# Fitting a helical minibinder to a PqqD family protein

A tyrosine stands out from one strand of our target, a PqqD family protein from Megasphaera elsdenii, offering both a ring to lean on and a hydroxyl for hydrogen bonding. Beside it lies a hydrophobic patch with a charged rim.

Target sequence: MNIVYKWMSSKKPIQLVIKCRKEGDFSIVYGKTLEICYLNKTSGLVLSLCNGKNSIADIRNYMLAHFEVEASELEDDLVNIIRDLQWKQMVVLEE

Starting binder, 63 residues: REEEEEYLFSIAKSIILSIAVNEDLEDLIEKIKEELKKRGLKDSQYEFAQRIVRAILRLIYDV

Structure prediction before any mutation:
């Protein structure tokens, strides 16, 4: 298990998106920074689940139920995706 | 994989921001296409970059 994932898994991300344009295999998003950003399909899905009610563990379990992916690989991907979304100021993590 | 998509996005965004100032949408699209052609992209890259341009413009113009 990814150690950062373990620490992060109980946090509940909340999206900060003002506008989103979904193009099937990617999304173009506009957030509080007033910056236009590109999200691949997986990052866009994760962002769509960031409603303040789902923990990162809940998001992991949702994705394991809907996609054929190894849990350890998904945990690594989720850490990277959430960190990227935080850097782009598209999410904030709540306790 | 994602590095190429983000590279194409950065090109599309840079072109749009450099020329998207109070212009008619049709004129803007044509200028963006001409600037994209200058980048020496493969046909598949050019097509994907055009999809990105359209998505950005629709977001900006709310259409």
């Amino acid at each position: 298990m990814n150690i950062v994932y373990k620490w992060m898994s109980s946090k509940k991300p909340i999206q900060l998106v003002i506008k989103c344009r979904k193009e099937g295999d990617f999304s173009i998003v506009y957030g509080k920074t007033l910056e236009i950003c590109y999200l691949n399909k997986t990052s866009g899905l994760v962002l769509s689940l960031c409603n303040g009610k789902n923990s990162i563990a809940d998001i992991r379990n949702y994705m394991l139920a809907h996609f054929e992916v190894e849990a350890s690989e998904l945990e690594d991907d989720l850490v990277n995706i959430i960190r990227d979304l935080q850097w782009k100021q598209m999410v904030v993590l709540e306790e | 994989r994602e590095e190429e998509e983000e590279y194409l996005f950065s090109i599309a965004k840079s072109i749009i921001l450099s020329i998207a100032v109070n212009e008619d949408l049709e004129d803007l699209i044509e200028k963006i296409k001409e600037e994209l052609k200058k980048r020496g992209l493969k046909d598949s890259q050019y097509e994907f970059a055009q999809r990105i341009v359209r998505a950005i413009l629709r977001l900006i113009y709310d259409v």

That tyrosine is Y38, and the patch includes the target's F26, I28 and I36. The binder covers them with helices 1 and 3, while helix 2 stays clear. All structures and binding effects here are computed, not measured. Each step mutates the working design, meaning the best binder so far.

## Step 1: positions 9, 48 and 54

We begin with F to Q at position 9, F to L at 48 and R to V at 54. In helix 1, F9 sits against target I28, I36, C37 and Y38. In helix 3, F48 meets target F26 and Y38, while R54 has no steady partner.

We'd expect this variant to bind more weakly than the starting design. It cannot be placed reliably on the target, plausibly because two interface rings disappear together.

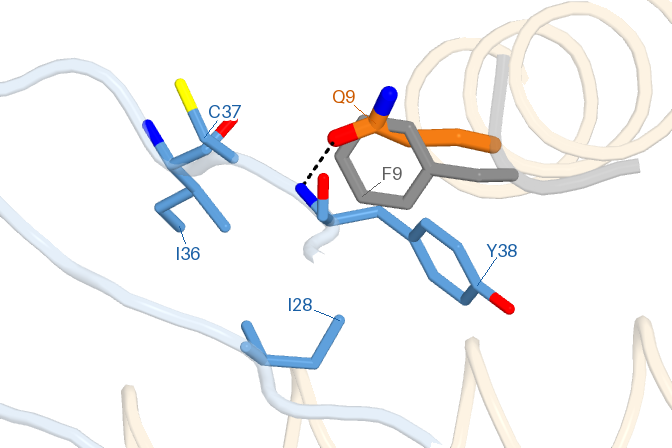
F to Q at position 9, with the old side chain gray, the new one orange, and target I28, I36, C37 and Y38 blue. Dashes in these pictures mark polar contacts in a single prediction; some don't hold up in repeat predictions, and the text doesn't count them.

## Step 2: position 51

R to E at position 51 replaces a helix 3 arginine that forms a salt bridge with target D25, hydrogen bonds to the E23 backbone and leans on F26.

The prediction marks this mutation as affinity-reducing. No dependable pose emerges, and a carboxylate probably suits this acidic loop poorly.

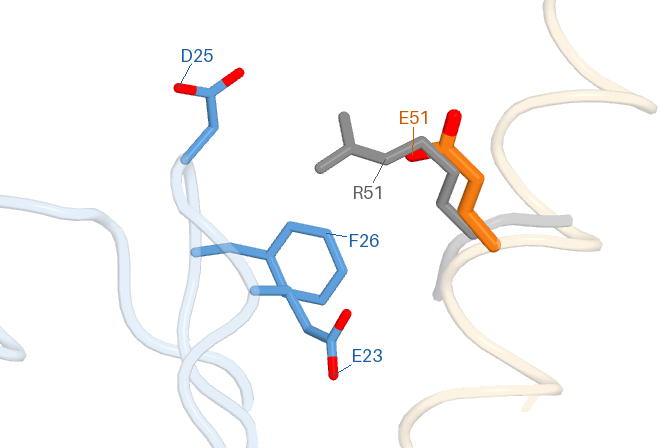
R to E at position 51, beside target E23, D25 and F26.

## Step 3: positions 2 and 9

E to Q at position 2 comes with F to W at position 9. Binder E2 has no lasting contact, whereas F9 rests among target I28, I36, C37 and Y38.

The pair is predicted to be detrimental to binding. Its placement is uncertain; the indole may be too bulky, though that mutation is not tested alone.

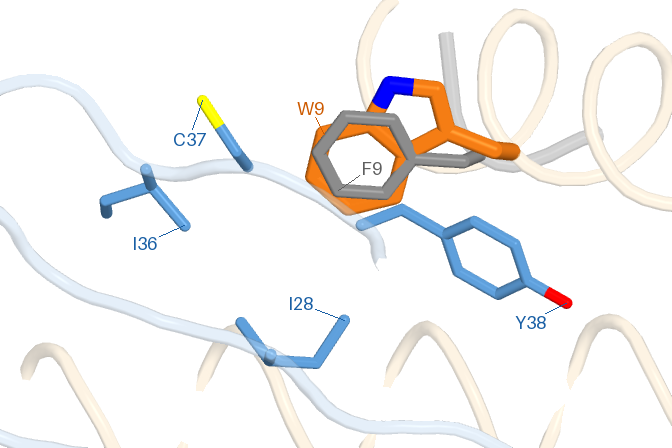
F to W at position 9, among target I28, I36, C37 and Y38.

## Step 4: position 58

R to F at position 58 replaces a helix 3 arginine lying against target R21, positive charge beside positive charge.

Predicted affinity improves, and F58 enters the working design. The ring also lies against R21. Aromatic faces generally suit arginine, and the like-charge pairing is gone, but the contacts do not establish that either causes the gain.

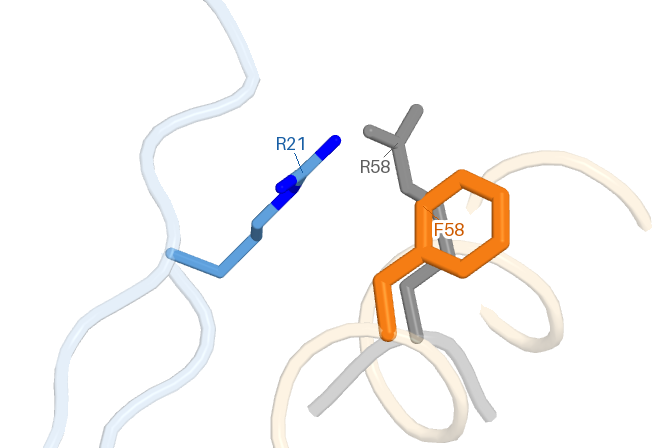
R to F at position 58, next to target R21.

## Step 5: positions 48, 55 and 58

Helix 3 takes F to H at position 48, A to W at 55 and F to G at 58. The outgoing residues touch target F26, E23 with F26, and R21, respectively.

Modelled recognition of the target is far poorer, with no trustworthy pose. Tryptophan may not fit where alanine did, and the other mutations could cost packing.

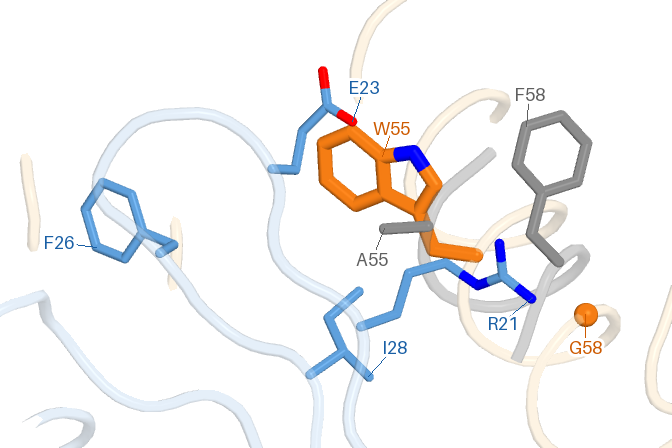
A to W at position 55 and F to G at 58, with target R21, E23, F26 and I28.

## Step 6: positions 13, 55 and 59

Next come K to L at position 13, A to E at 55 and L to R at 59. Binder K13 hydrogen bonds to the target's I36 backbone, and A55 touches its E23 and F26. L59 covers target K19, C20, I28 and Y30, with a backbone hydrogen bond to K19.

What these mutations produce is much weaker predicted binding. The geometry is unresolved, but glutamate near target E23 and arginine near K19 could both put like charges where nonpolar groups had fitted.

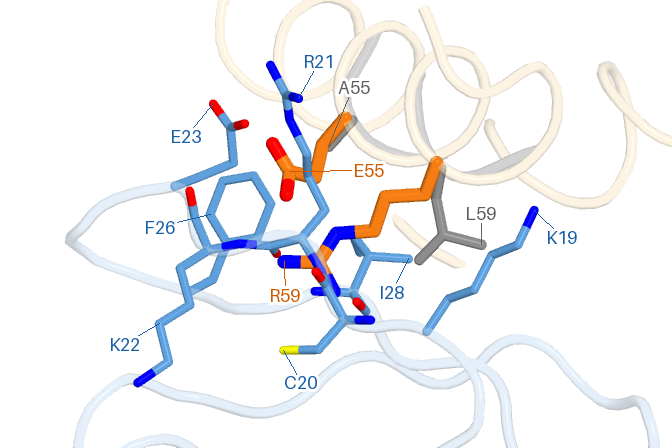
L to R at position 59 and A to E at 55, laid onto the earlier design's pose near target K19, E23, F26 and I28.

## Step 7: positions 56, 58 and 59

This step combines I to V at position 56, F to M at 58 and L to F at 59. I56 contacts target I28 and I36, F58 meets target R21, and L59 spans target K19, C20, I28 and Y30.

We'd expect weaker binding than the working design's. No clear pose results although all three remain hydrophobic, which suggests that shape matters here too.

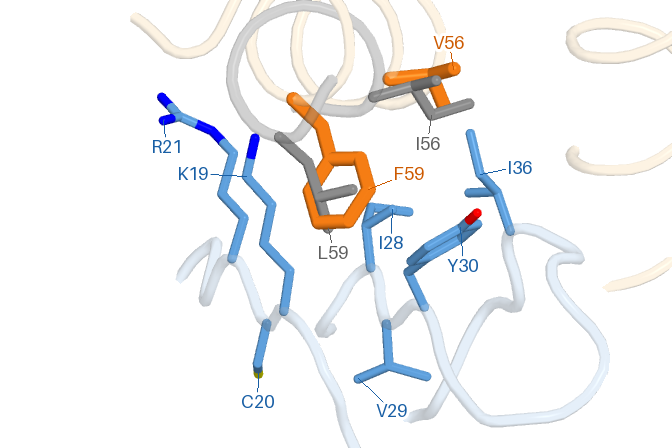
L to F at position 59 and I to V at 56, with target K19, I28, Y30 and I36.

## Step 8: positions 6, 32 and 63

The mutations are E to Q at position 6, I to T at 32 and V to M at 63. E6 in helix 1 grazes target Y38, I32 in helix 2 has no steady contact, and the backbone of terminal V63 hydrogen bonds to target R21.

The set is computed to be strongly affinity-enhancing, and all three are carried forward. Q6 hydrogen bonds to the target's Y38 backbone, T32 stays off the interface, M63 only brushes target R21, and L59 loses target Y30. The amide is a plausible contributor, since it can donate a hydrogen bond where glutamate cannot, but its effect is not isolated.

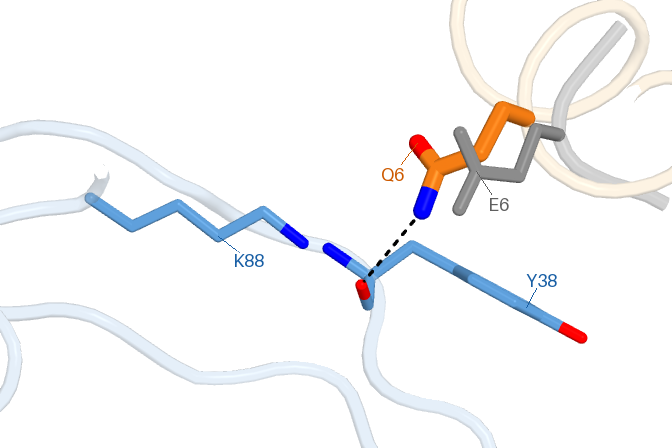
E to Q at position 6, with target Y38 and K88.

## Step 9: positions 2, 28 and 60

Here we have E to N at position 2, L to T at 28 and I to L at 60. E2 now hydrogen bonds to and rests on target N40, L28 in helix 2 has no target partner, and I60 touches target I36.

Together they are predicted to benefit binding, and all are kept. N2 only skims target N40, T28 remains away, and L60 retains target I36. Binder L59 and M63 gain target Y30, and D62 settles against K19. In exchange, I56 loses target I36, and L59 loses C20 and its hydrogen bond to K19. This repacking may underlie the gain.

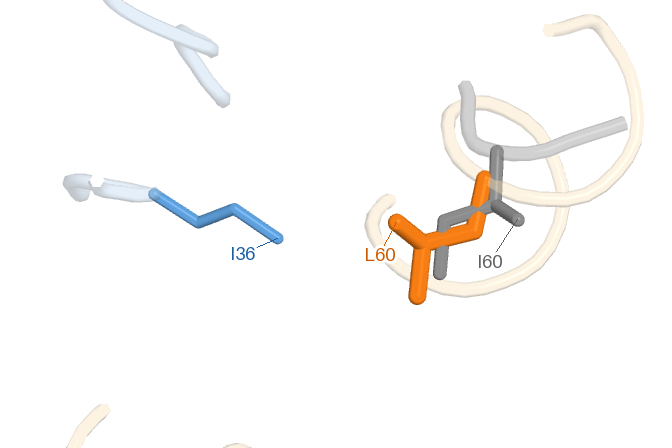
I to L at position 60, beside target I36.

## Step 10: positions 2, 48 and 63

N to T at position 2 joins F to Y at 48 and M to Q at 63. Beforehand, N2 skims target N40, F48 lies on target F26 and Y38, and M63 on target Y30.

Computed affinity is reduced. Y48 keeps both aromatic partners and adds a hydrogen bond to Y38, but T2 has no steady contact and Q63 leaves Y30, merely grazing target R21. D62 also stops resting on target K19, although I56 and L59 regain target I36 and C20. The losses near the binder's ends may outweigh these additions.

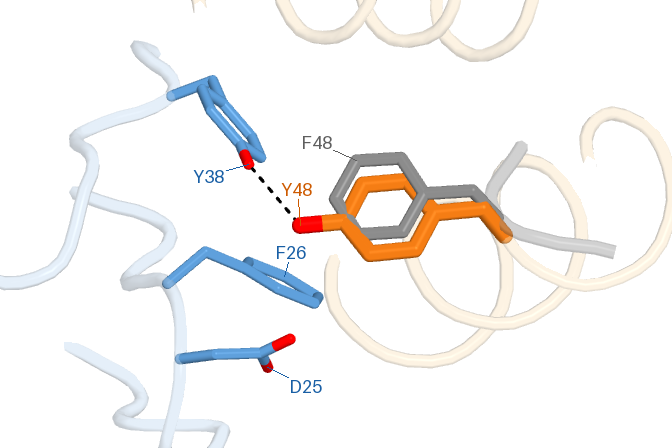
F to Y at position 48, with target D25, F26 and Y38.

## Step 11: position 46

Y to R at position 46 alters a helix 3 residue with no persistent target contact.

Predicted recognition is about the same, so the working design stands. The arginine finds no partner either, which likely explains the indifference.

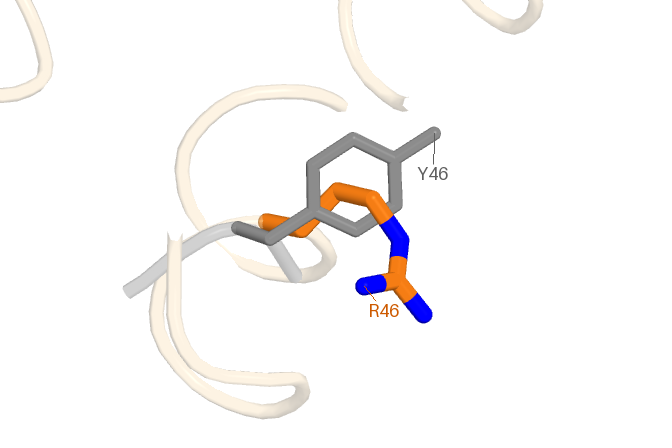
Y to R at position 46, with no target residue close enough to draw.

## Step 12: position 27

D to Q at position 27 removes a charge from helix 2, off the interface.

The result is essentially unaltered binding in the model, and the mutation is not kept. Q27 stays out of contact. Elsewhere, L59 recovers its backbone hydrogen bond to target K19, while D62 and M63 lose their packing against target K19 and Y30.

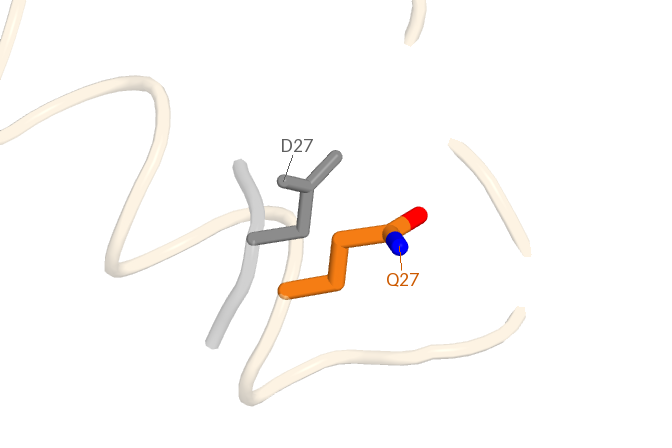
D to Q at position 27, with no target residue in drawing range.

## Step 13: position 26

E to D at position 26 shortens a helix 2 side chain that does not engage the target.

We'd expect binding on par with the working design, which stays unchanged. The charge is conserved and still out of reach, so the target presumably senses little.

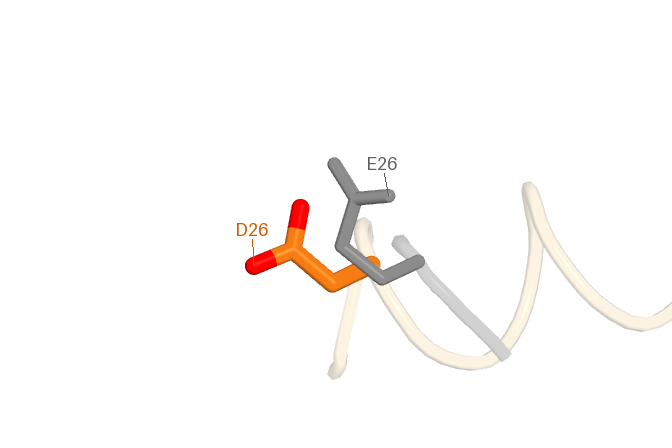
E to D at position 26, too distant for any target residue to appear.

## Step 14: positions 5, 9 and 56

This variant has E to D at position 5, F to I at 9 and I to L at 56. E5 hydrogen bonds to and lies along target Y38, F9 contacts target I28, I36, C37 and Y38, and I56 touches target I28.

The combination is predicted to be sharply affinity-reducing, and no convincing pose is found. Aspartate may fall short of Y38, and isoleucine may cover less than the ring did, but the effects cannot be separated.

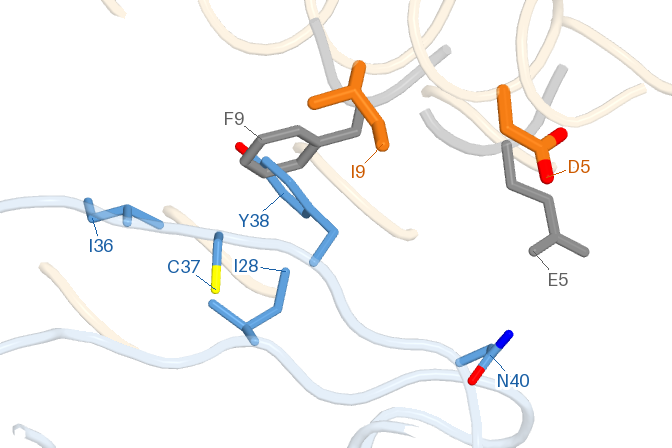
F to I at position 9 and E to D at 5, with target I28, I36, C37, Y38 and N40.

## Step 15: positions 39 and 46

R to E at position 39, in helix 2, is paired with Y to R at 46. Neither original residue holds a target contact.

The pair is predicted to be neutral for binding and is left behind. Both replacements stay off the interface, probably why even a charge reversal is tolerated.

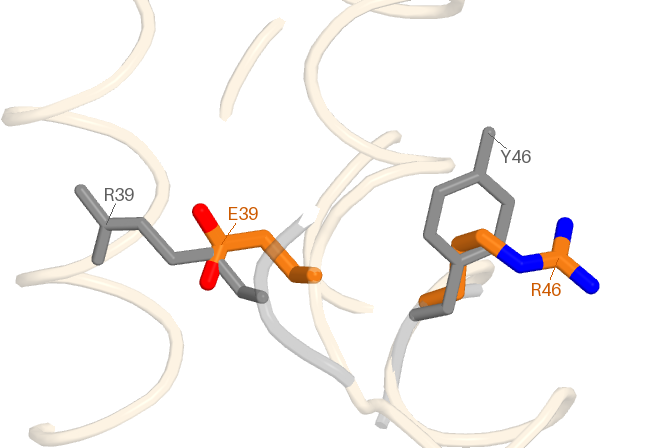
R to E at position 39 and Y to R at 46, with no target residue near enough to show.

## Step 16: positions 53 and 58

V to G at position 53 accompanies F to K at 58, both in helix 3. V53 has no steady target partner, while F58 lies against target R21.

Expected affinity improves, and both mutations are adopted. G53 makes no contact, K58 rests on R21 despite their like charges, and binder R51 loses its hydrogen bond to the target's E23 backbone. These contacts do not explain the gain, and they caution against reading step 4 as simple relief of repulsion.

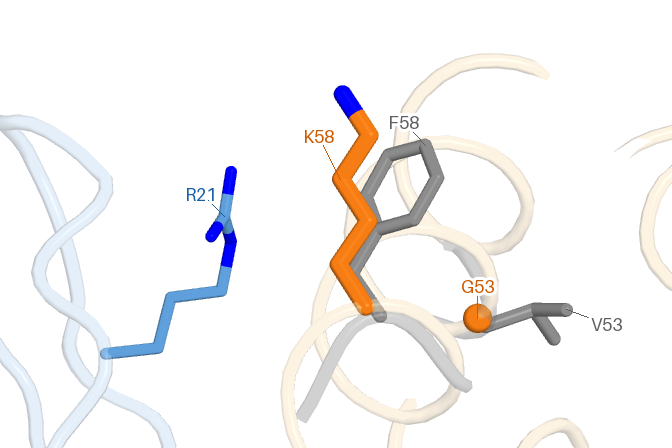
F to K at position 58 and V to G at 53, with target R21.

## Step 17: position 9

F to M at position 9 puts a flexible chain in place of the ring touching target I28, I36, C37 and Y38.

Recognition is predicted to be far poorer. Of those partners, M9 keeps only I36. Binder Q6 and D62 also lose packing against target Y38 and K19, though I56 gains I36. With this mutation isolated, the likely lesson is that the site needs the phenyl ring's particular size and shape, consistent with the glutamine, tryptophan and isoleucine variants.

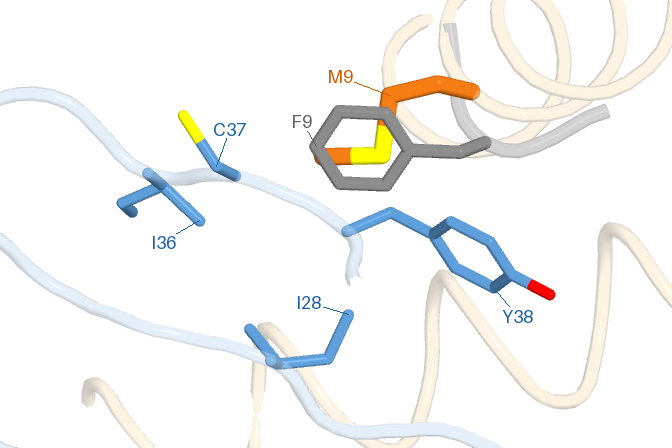
F to M at position 9, among target I28, I36, C37 and Y38.

## What this target wants

The best design comes from step 16 and carries the mutations of steps 8 and 9 along with G53 and K58. It has a confidently modelled interface and is predicted to bind far better than the start.

Final sequence: RNEEEQYLFSIAKSIILSIAVNEDLEDTIEKTKEELKKRGLKDSQYEFAQRIGRAILKLLYDM

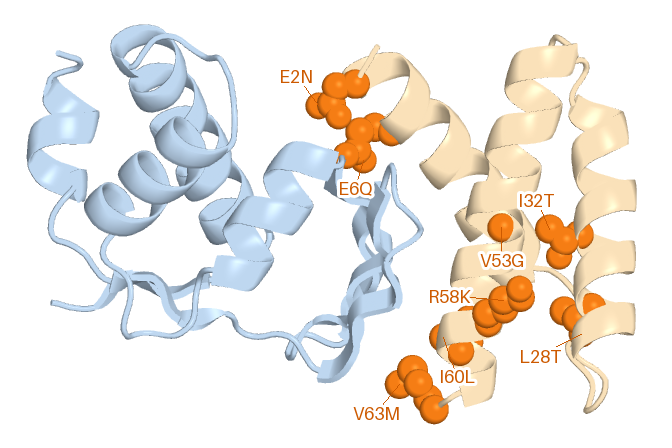
The final complex, with the target pale blue, the binder pale orange and side chains that differ from the start as orange spheres.

On helix 1, the predictions most clearly favor phenylalanine at position 9. Around it they favor polar side chains that hydrogen bond to the target: E5 to Y38, Q6 to the Y38 backbone and K13 to the I36 backbone.

On helix 3, they favor F48 and I52 over target F26 and Y38, a small alanine at 55, and arginine at 51 facing target D25. Aliphatic I56, L59 and L60 cover target I28, Y30 and I36, while D62 pairs with target K19 and the terminal M63 rests on Y30. Position 58 accommodates phenylalanine or lysine against target R21. Most of these preferences rest on grouped mutations or modelled contacts alone, so they are less certain than those at 9 and 51.

The predictions argue against replacing F9 or making position 51 acidic and, more tentatively, against bulk or charge at 55 and 59. The mutations tried at binder positions 26, 27, 39 and 46, away from the interface, make little predicted difference.